The target is a cysteine methyltransferase from Chloroflexota.

Target sequence: MPPCPPDRTTWTALSLFERIHLVVACVPPGNVATYGQIAIIACGTIRGARTVGWSLHGLTDAQAEVIPWWRIINAQGRISTSCREHSAELQRQLLEAEGIVFDANGRTSLADYAWPVASEAMFFAQLSST

Starting minibinder sequence: SNLSPAEQLAAIFRALVKTMSDKELAQLFVAFLDGLSKAEQIEVARRVNDEPDDFGLTEEQADVAFRNAQEKFSEAELHEIYQA

Computed backbone of the complex, before any changes:
């Protein structure tokens, strides 16, 4: 995987799905991000949120081991019930292992846990972690 | 009838969505798209993505409808679908 954030030459060469996967891979353990948040960064518009979901739904088993798909939840702070191959219970277990807390209604606090990177500008302003 | 493909799909969803499982909804959308030209597929998909309530769908149901449709579109076509 390229570093987080990648340089602009690397980013320009990535396909749409490669961009989505890279941005998702940048969400650290202990945070969550919404589909719309990823779409703003990777697709340039919140209107790409469904495309983010499709991309994550289509991950191979090998990709799903290294791309942290479980950190992406909906804008209400809930795990999507339309998760394709992965049960909502598995996703919840993975998030709880990283310290995310869900209430009795299955909702987590985006105020407490949301990845604070909410724009392309913020994404590229991060220091490289590679 | 003289309905556009989008109007035809909206009529179908409004009639049937309350009785459909998620699997059936996703399969219906792909089956409907299979009968259209590529340009028509993109226009219908764009409208479902942008205005699901015109089709009688909630936002979650629109997500379900697209579950199987990603295989019909290249990345460039997906870009067209979500660009305004």
């Amino acid at each position: 995987m390229p570093p987080c954030p990648p340089d602009r030459t690397t980013w320009t060469a990535l396909s749409l799905f490669e961009r989505i996967h890279l941005v998702v891979a940048c969400v650290p353990p202990g945070n969550v991000a919404t589909y719309g948040q990823i779409a703003i960064i990777a697709c340039g518009t919140i209107r790409g949120a469904r495309t983010v979901g499709w991309s994550l739904h289509g991950l191979t088993d090998a990709q799903a081991e290294v791309i942290p798909w479980w950190r992406i939840i909906n804008a209400q702070g809930r795990i999507s019930t339309s998760c394709r191959e992965h049960s909502a219970e598995l996703q919840r277990q993975l998030l709880e292992a990283e310290g995310i807390v869900f209430d009795a209604n299955g909702r987590t606090s985006l105020a407490d846990y949301a990845w604070p990177v909410a724009s392309e500008a913020m994404f590229f302003a991060q220091l490289s972690s590679t | 009838s003289n309905l556009s493909p989008a109007e035809q799909l909206a009529a179908i969803f409004r009639a049937l969505v309350k009785t459909m499982s998620d699997k059936e909804l996703a399969q219906l959308f792909v089956a409907f798209l299979d009968g259209l030209s590529k340009a028509e597929q993109i226009e219908v998909a764009r409208r479902v993505n942008d205005e699901p309530d015109d089709f009688g769908l909630t936002e979650e149901q629109a997500d379900v409808a697209f579950r199987n449709a990603q295989e019909k579109f290249s990345e460039a076509e997906l870009h067209e679908i979500y660009q305004a």

All structures and outcomes here are computed predictions, not measurements, and real binding may differ.

## Round 1: positions 62 and 70

The parent sequence, meaning the best design so far, receives tyrosine in place of Ala62 and threonine in place of Gln70, both in helix 4. Ala62 grazes target Arg50, and Gln70 rests against target Trp54. The pair is predicted to destabilize the complex greatly and is discarded. No reliable binding arrangement emerges, so crowding by tyrosine and poorer coverage of Trp54 are only possible explanations.

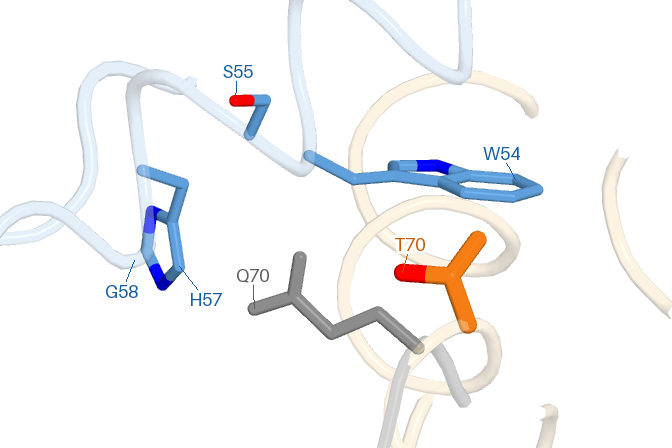
Threonine in place of Gln70, overlaid on the parent pose near target Trp54 and His57, with the old side chain gray, the new one orange and target residues blue. These views use one predicted model apiece and draw its polar contacts as dashes; only those that persist from model to model count as bonds in the text.

## Round 2: positions 49 and 84

Leucine goes in place of both Asn49 in helix 3 and the terminal Ala84. Asn49 hydrogen-bonds to the target's Arg50 and Arg47 backbone, while Ala84 touches Arg47. With these swaps, predicted binding is far weaker than for the parent sequence, which stands. The variant cannot be placed with confidence, plausibly because a leucine side chain cannot supply asparagine's hydrogen bonds.

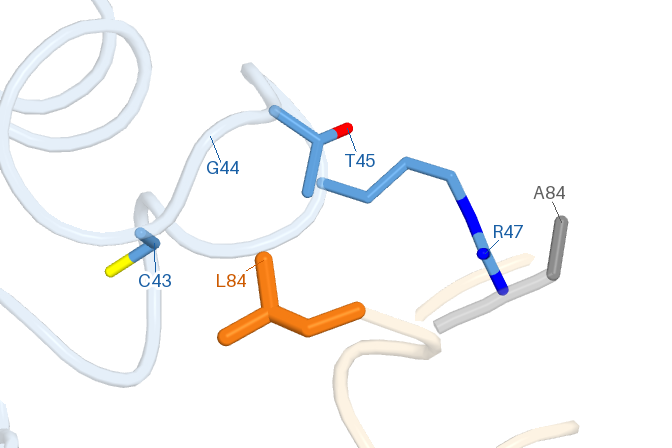
Leucine in place of Ala84, overlaid on the parent pose near target Thr45 and Arg47.

## Round 3: positions 70 and 79

The swaps are phenylalanine in place of Gln70, which contacts target Trp54, and glutamate in place of His79, a helix 5 residue with no lasting contact. Introduced into the binder, they improve predicted affinity, and both are carried forward.

The binder shifts, with Phe70 against target Trp54 and His57, and Glu79 against target Leu16 and Phe17. Binder Asn49 and Ile81 also reach Trp54, although hydrogen bonds to the target backbone at Arg47 and Leu16 are lost. An aromatic ring probably suits the broad tryptophan surface, but either swap could account for the gain.

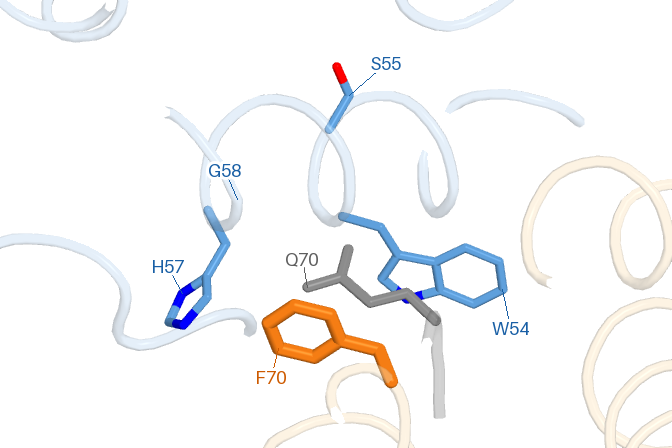
Phenylalanine in place of Gln70, beside target Trp54 and His57.

## Round 4: positions 67, 75 and 79

This variant has glutamate in place of Arg67, aspartate in place of Glu75 and isoleucine in place of Glu79. Arg67, in helix 4, skims target Thr81 to Cys83. In helix 5, Glu75 touches target Phe17, and Glu79 touches target Leu16 and Phe17. All told, the variant is expected to bind more weakly and is dropped.

In a shifted pose, Glu67 forms a salt bridge with target Arg84 and Asp75 bonds to the target's Leu16 backbone, but Ile79 has no stable partner. Reduced packing around Phe17 may outweigh the new bonds.

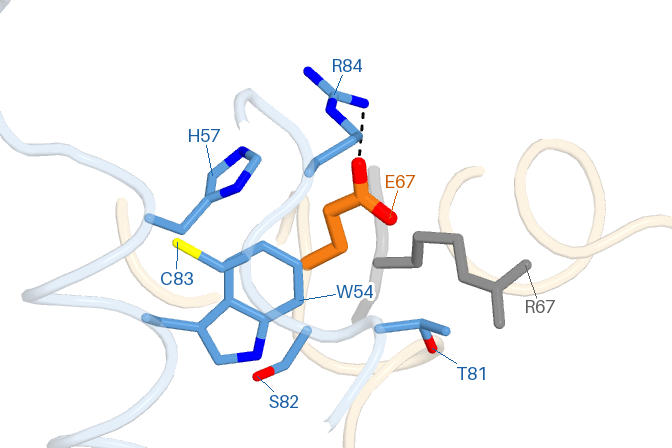
Glutamate in place of Arg67, with target Trp54, His57 and Arg84.

## Round 5: positions 66, 70 and 84

Methionine goes in place of both Phe66 and Phe70, and glutamate in place of Ala84, now without a regular contact. The two helix 4 rings together cover target Arg50, Trp54 and His57. The predicted consequence is that binding worsens sharply, so the parent sequence stays. No dependable pose is found; flexible methionines may be poor substitutes for flat rings on this surface.

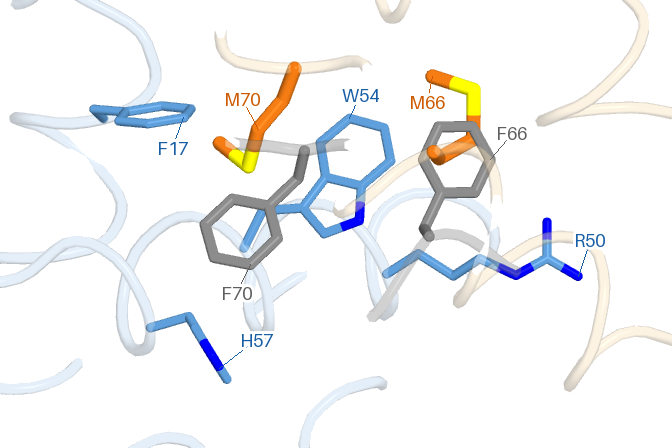
Methionine in place of Phe66 and Phe70, with target Phe17, Arg50, Trp54 and His57.

## Round 6: positions 16, 18 and 82

The binder takes asparagine in place of its own Leu16, aspartate in place of Lys18 and glutamine in place of Tyr82. The first two, in helix 1 and a loop, make no sustained target contact. Tyr82, in helix 5, lies against target Leu16, Cys43, Gly48 and Thr51. Compared with the parent sequence, the set is predicted to enhance affinity greatly, and all three swaps are kept.

Gln82 fits against target Cys43, Arg47 and Gly48 and hydrogen-bonds to Thr51. As the binder moves, its Asn49 regains the Arg47 backbone and its Phe70 reaches target Arg50 and Thr51. A slimmer residue at 82 may allow better seating, though the other swaps could contribute.

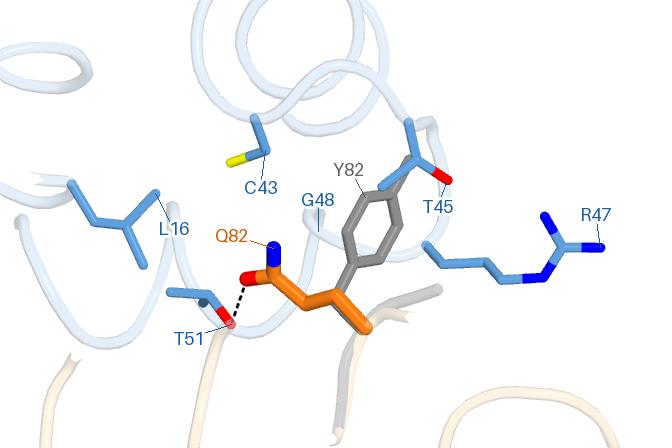
Glutamine in place of Tyr82 near target Cys43, Arg47, Gly48 and Thr51, with the old binder overlaid on the new pose.

## Round 7: positions 62, 71 and 78

This round tests methionine in place of Ala62, leucine in place of Glu71 and glycine in place of Leu78. Ala62 brushes target Arg50, Glu71 in helix 4 meets target Trp54, and Leu78 in helix 5 meets target Phe17. The computed outcome is a strongly destabilized complex, and the swaps are discarded. The pose is uncertain, but glycine removes a hydrophobic side chain and may also loosen the helix.

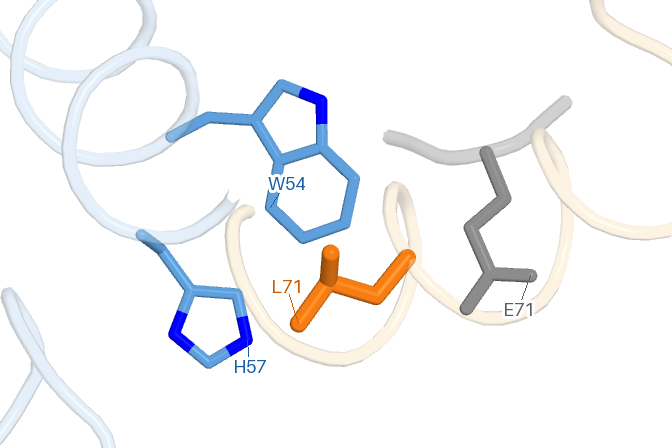
Leucine in place of Glu71, overlaid on the parent pose near target Trp54 and His57.

## Round 8: positions 50, 62 and 70

The swaps are glutamate in place of Asp50, valine in place of Ala62 and leucine in place of Phe70. Binder Asp50, in helix 3, forms a salt bridge with target Arg47. Ala62 lies at the edge of target Arg50, and Phe70 spans target Arg50, Thr51 and Trp54. With these in place, modelled binding is much weaker than for the parent sequence, which is retained.

The binder shifts: Glu50 has no consistent contact, Val62 presses on Arg50, and Leu70 sits against target Trp54 and His57. Losing the salt bridge and the ring's coverage probably matters, even though charge is conserved.

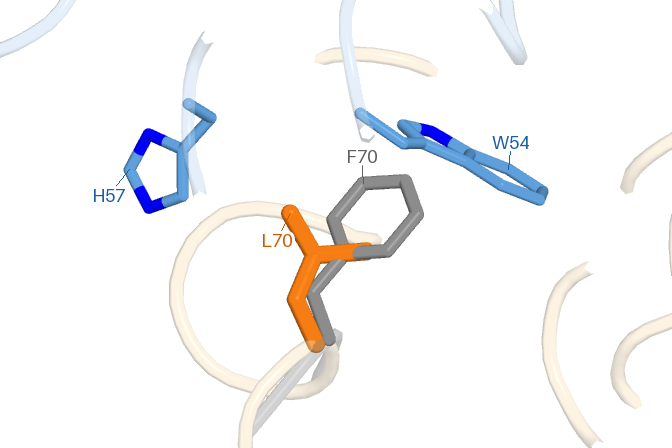
Leucine in place of Phe70 near target Trp54 and His57, with the old binder overlaid on the new pose.

## Round 9: positions 62, 79 and 82

Leucine goes in place of both Ala62 and Gln82, and isoleucine in place of Glu79. Ala62 and Glu79 lightly touch target Arg50 and Leu16, respectively, while Gln82 hydrogen-bonds to target Thr51. Together, the swaps severely compromise predicted affinity and are not kept.

Ile79 contacts target Leu16, and Leu82 contacts target Cys43 and Gly48. Leu62 still only grazes Arg50, but binder Asn49 and Glu59 lose hydrogen bonds to that arginine. Bulk at 62 may disturb this network, although its effect is not isolated.

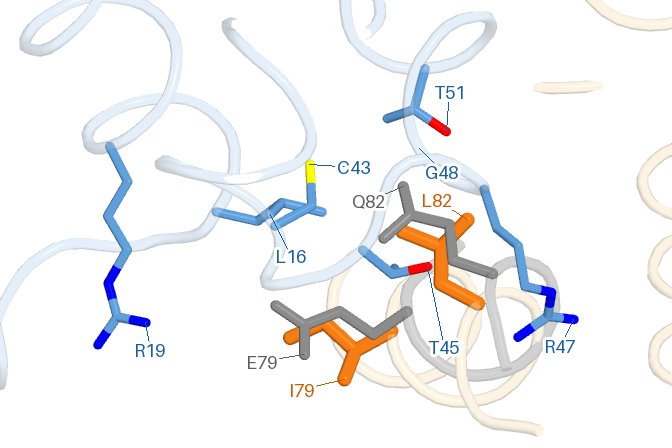
Leucine in place of Gln82 and isoleucine in place of Glu79, with target Leu16, Arg19, Cys43 and Gly48.

## Round 10: positions 50, 52 and 59

The variant carries glutamate in place of both Asp50 and Pro52, and tryptophan in place of Glu59. Asp50 pairs with target Arg47. The loop residue Pro52 skims target Arg50, which Glu59 in helix 4 holds by a salt bridge and a backbone hydrogen bond. All told, the variant is predicted to bind far more weakly and is dropped. It has no clear pose, possibly because tryptophan cannot balance the arginine's charge.

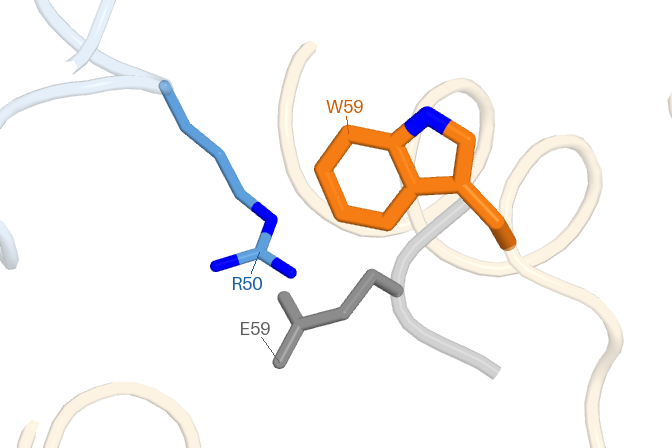
Tryptophan in place of Glu59, overlaid on the parent pose beside target Arg50.

## Round 11: positions 49, 78 and 82

Lysine goes in place of Asn49, and threonine in place of both Leu78 and Gln82. On the target, Asn49 bonds to Arg47 and Arg50, Leu78 touches Phe17, and Gln82 bonds to Thr51. The expected consequence is much worse binding, leaving the parent sequence unchanged. No trustworthy arrangement results. Lysine may be repelled by the arginines, and the short, branched threonines may weaken helix 5.

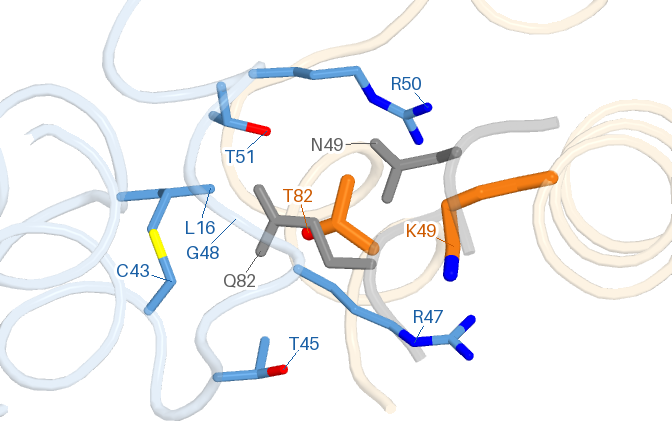
Threonine in place of Gln82 and lysine in place of Asn49, with target Arg47, Arg50 and Thr51.

## Round 12: positions 50, 78 and 82

The binder takes threonine in place of Asp50, tryptophan in place of Leu78 and asparagine in place of Gln82. The old residues engage target Arg47, Phe17 and the patch around Cys43 and Thr51, respectively. Compared with the parent sequence, the set is predicted to reduce affinity greatly and is discarded.

Thr50 touches Arg47 without a salt bridge, Trp78 meets Thr51 instead of Phe17, and Asn82 keeps the Thr51 hydrogen bond but misses Cys43. Any of these losses could contribute.

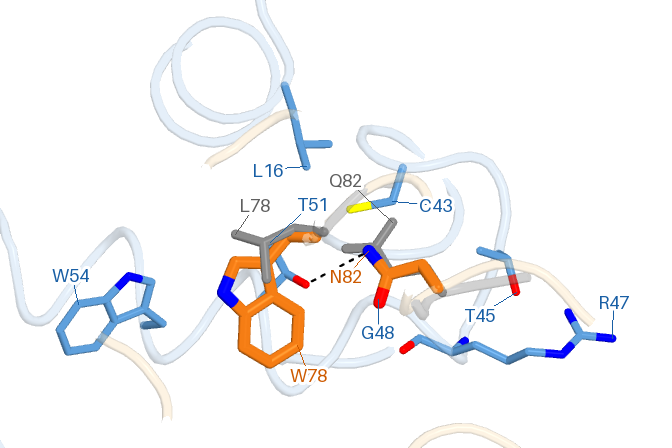
Asparagine in place of Gln82 and tryptophan in place of Leu78, with target Cys43, Thr51 and Trp54.

## Round 13: positions 49, 59 and 78

The swaps are tryptophan in place of Asn49, tyrosine in place of Glu59 and asparagine in place of Leu78. The first two old residues bond to target Arg50, and Leu78 leans on target Phe17. The modelled outcome is a greatly destabilized complex, so none is kept. Placement is unreliable, plausibly because Arg50 loses compact polar partners while Phe17 loses a hydrophobic one.

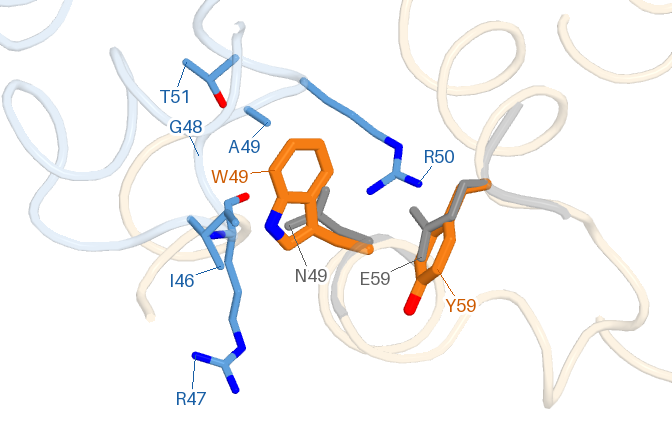
Tryptophan in place of Asn49 and tyrosine in place of Glu59, overlaid on the parent pose near target Arg47 and Arg50.

## Round 14: positions 59, 63 and 79

This round puts glutamine in place of Glu59, asparagine in place of Asp63 and lysine in place of Glu79. Glu59 and Asp63 form salt bridges from helix 4 to target Arg50, while Glu79 brushes target Leu16. With these swaps, predicted binding is far weaker than for the parent sequence, which stands. No convincing pose emerges. The amides roughly preserve shape, suggesting that negative charge matters, though the charge reversal at 79 may share responsibility.

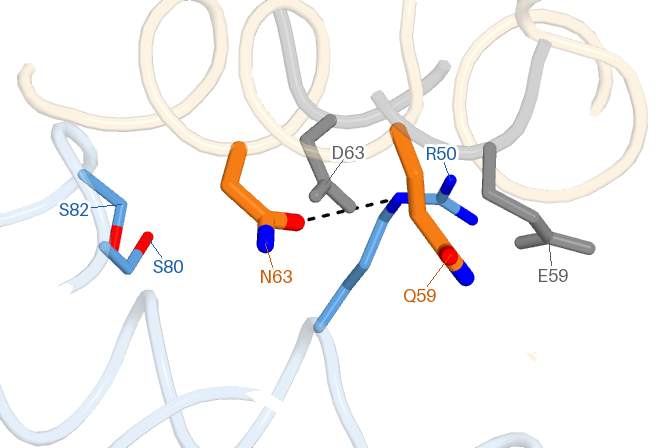
Asparagine in place of Asp63 and glutamine in place of Glu59, with target Arg50, Ser80 and Ser82.

## Round 15: positions 23, 68 and 82

The variant has glutamate in place of Lys23, arginine in place of Asn68 and leucine in place of Gln82. Lys23 in helix 2 and Asn68 in helix 4 lack persistent target contacts, whereas Gln82 touches target Cys43, Arg47 and Gly48 and bonds to Thr51. Introduced into the binder, the swaps improve predicted affinity and are all carried forward.

Leu82 nestles against target Leu16, Cys43, Gly48 and Thr51, and binder Glu79 settles onto Leu16. Glu23 and Arg68 do not engage the target, though indirect effects are possible. Hydrophobic packing may compensate for the lost hydrogen bond, which suggests that the loss in round 9 involves the swaps accompanying Leu82.

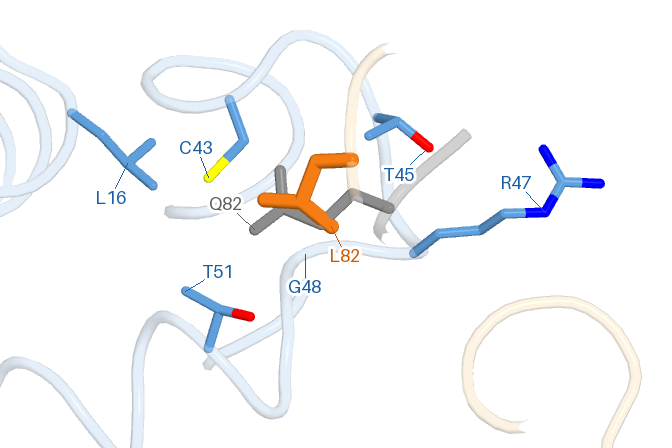
Leucine in place of Gln82, with target Leu16, Cys43, Gly48 and Thr51.

## Round 16: positions 63, 71 and 78

The binder receives asparagine in place of Asp63, leucine in place of Glu71 and phenylalanine in place of Leu78. The old residues contact target Arg50, Trp54 and Phe17, respectively. All told, this variant is expected to bind much more weakly and is dropped.

Leu71 stays on Trp54, and Phe78 spreads across target Phe17, Thr51 and Trp54, while binder Phe70 and Leu82 lose Thr51. Asn63 hydrogen-bonds to Arg50 without a salt bridge. Lost charge and competition from the larger ring are both plausible causes.

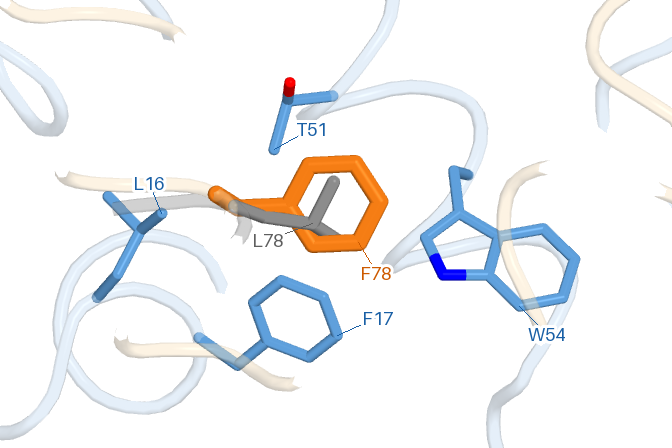
Phenylalanine in place of Leu78, with target Phe17, Thr51 and Trp54.

## Round 17: positions 49, 59 and 63

Tyrosine goes in place of both Asn49 and Glu59, and tryptophan in place of Asp63. All three old residues make polar contacts with target Arg50. The computed consequence is that binding worsens greatly, and the parent sequence stays. The binder's position is unresolved, but bulky neutral rings probably cannot reproduce the charged network around this arginine.

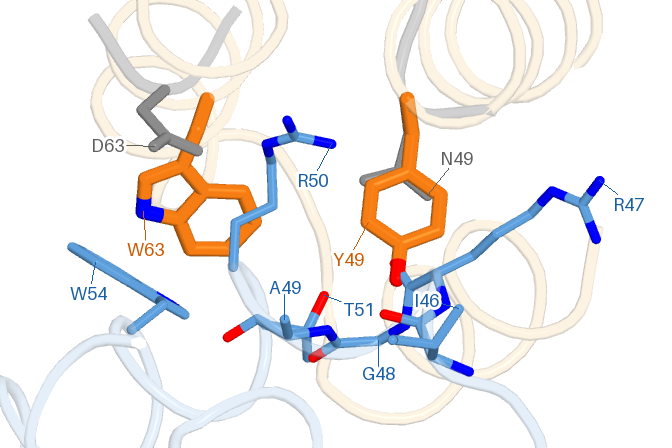
Tyrosine in place of Asn49 and tryptophan in place of Asp63, overlaid on the parent pose near target Arg47, Arg50 and Trp54.

## Round 18: positions 63, 71 and 82

The swaps are glutamate in place of Asp63, aspartate in place of Glu71 and valine in place of Leu82. On the target, Asp63 pairs with Arg50, Glu71 touches Trp54, and Leu82 covers Leu16, Cys43, Gly48 and Thr51. Compared with the parent sequence, the set is predicted to reduce affinity sharply and is discarded.

Glu63 keeps the salt bridge, but Asp71 scarcely reaches Trp54, and Val82 loses Leu16 and Cys43. The two shortened side chains probably lack the necessary reach.

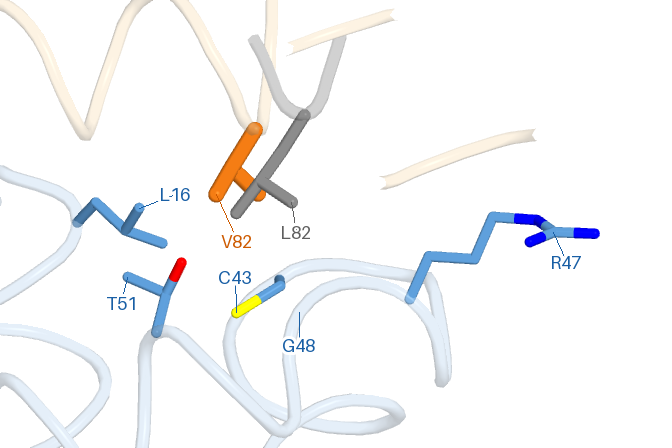
Valine in place of Leu82, with target Leu16, Cys43, Gly48 and Thr51.

## The final design and what the target favors

The best design comes from round 15 and combines the swaps of rounds 3, 6 and 15. It is predicted to bind far better than the starting design, with a confidently modelled interface.

Final sequence: SNLSPAEQLAAIFRANVDTMSDEELAQLFVAFLDGLSKAEQIEVARRVNDEPDDFGLTEEQADVAFRRAFEKFSEAELEEILQA

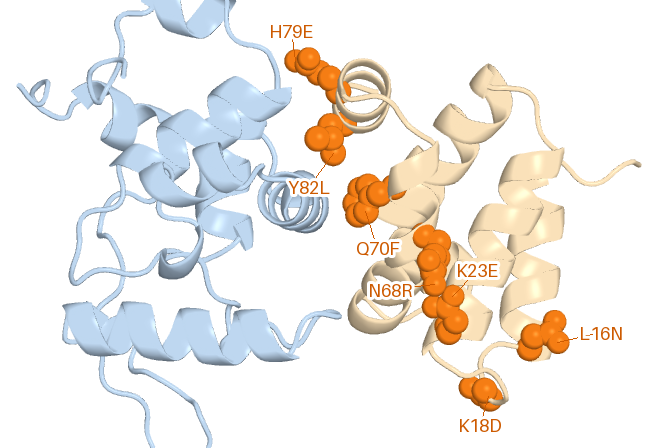
The whole final complex, with the target pale blue, the binder pale orange and side chains that differ from the start as orange spheres.

Because every round combines swaps, preferences at single positions remain inferences. The predictions favor acidic and compact polar partners for the target's arginines: binder Asp50 for Arg47, Glu59 and Asp63 for Arg50, and Asn49 hydrogen-bonding to both. Nearby, they favor a small alanine at binder position 62 and aromatic rings at 66 and 70 to cover target Arg50, Thr51 and Trp54, with Glu71 long enough to reach Trp54.

In helix 5, they favor Leu78 against target Phe17 and a medium-length side chain at 82, leucine or glutamine, against target Cys43, Gly48 and Thr51. Binder Glu75 hydrogen-bonds to target Ser15 and the backbone of Leu16 and Phe17, while binder Glu79 forms a salt bridge with target Arg19. The predictions disfavor designs that neutralize the acids facing the arginines, add bulk at 49, 59 or 62, remove the phenylalanine rings, replace Leu78, or shorten 71 and 82 below glutamate and leucine.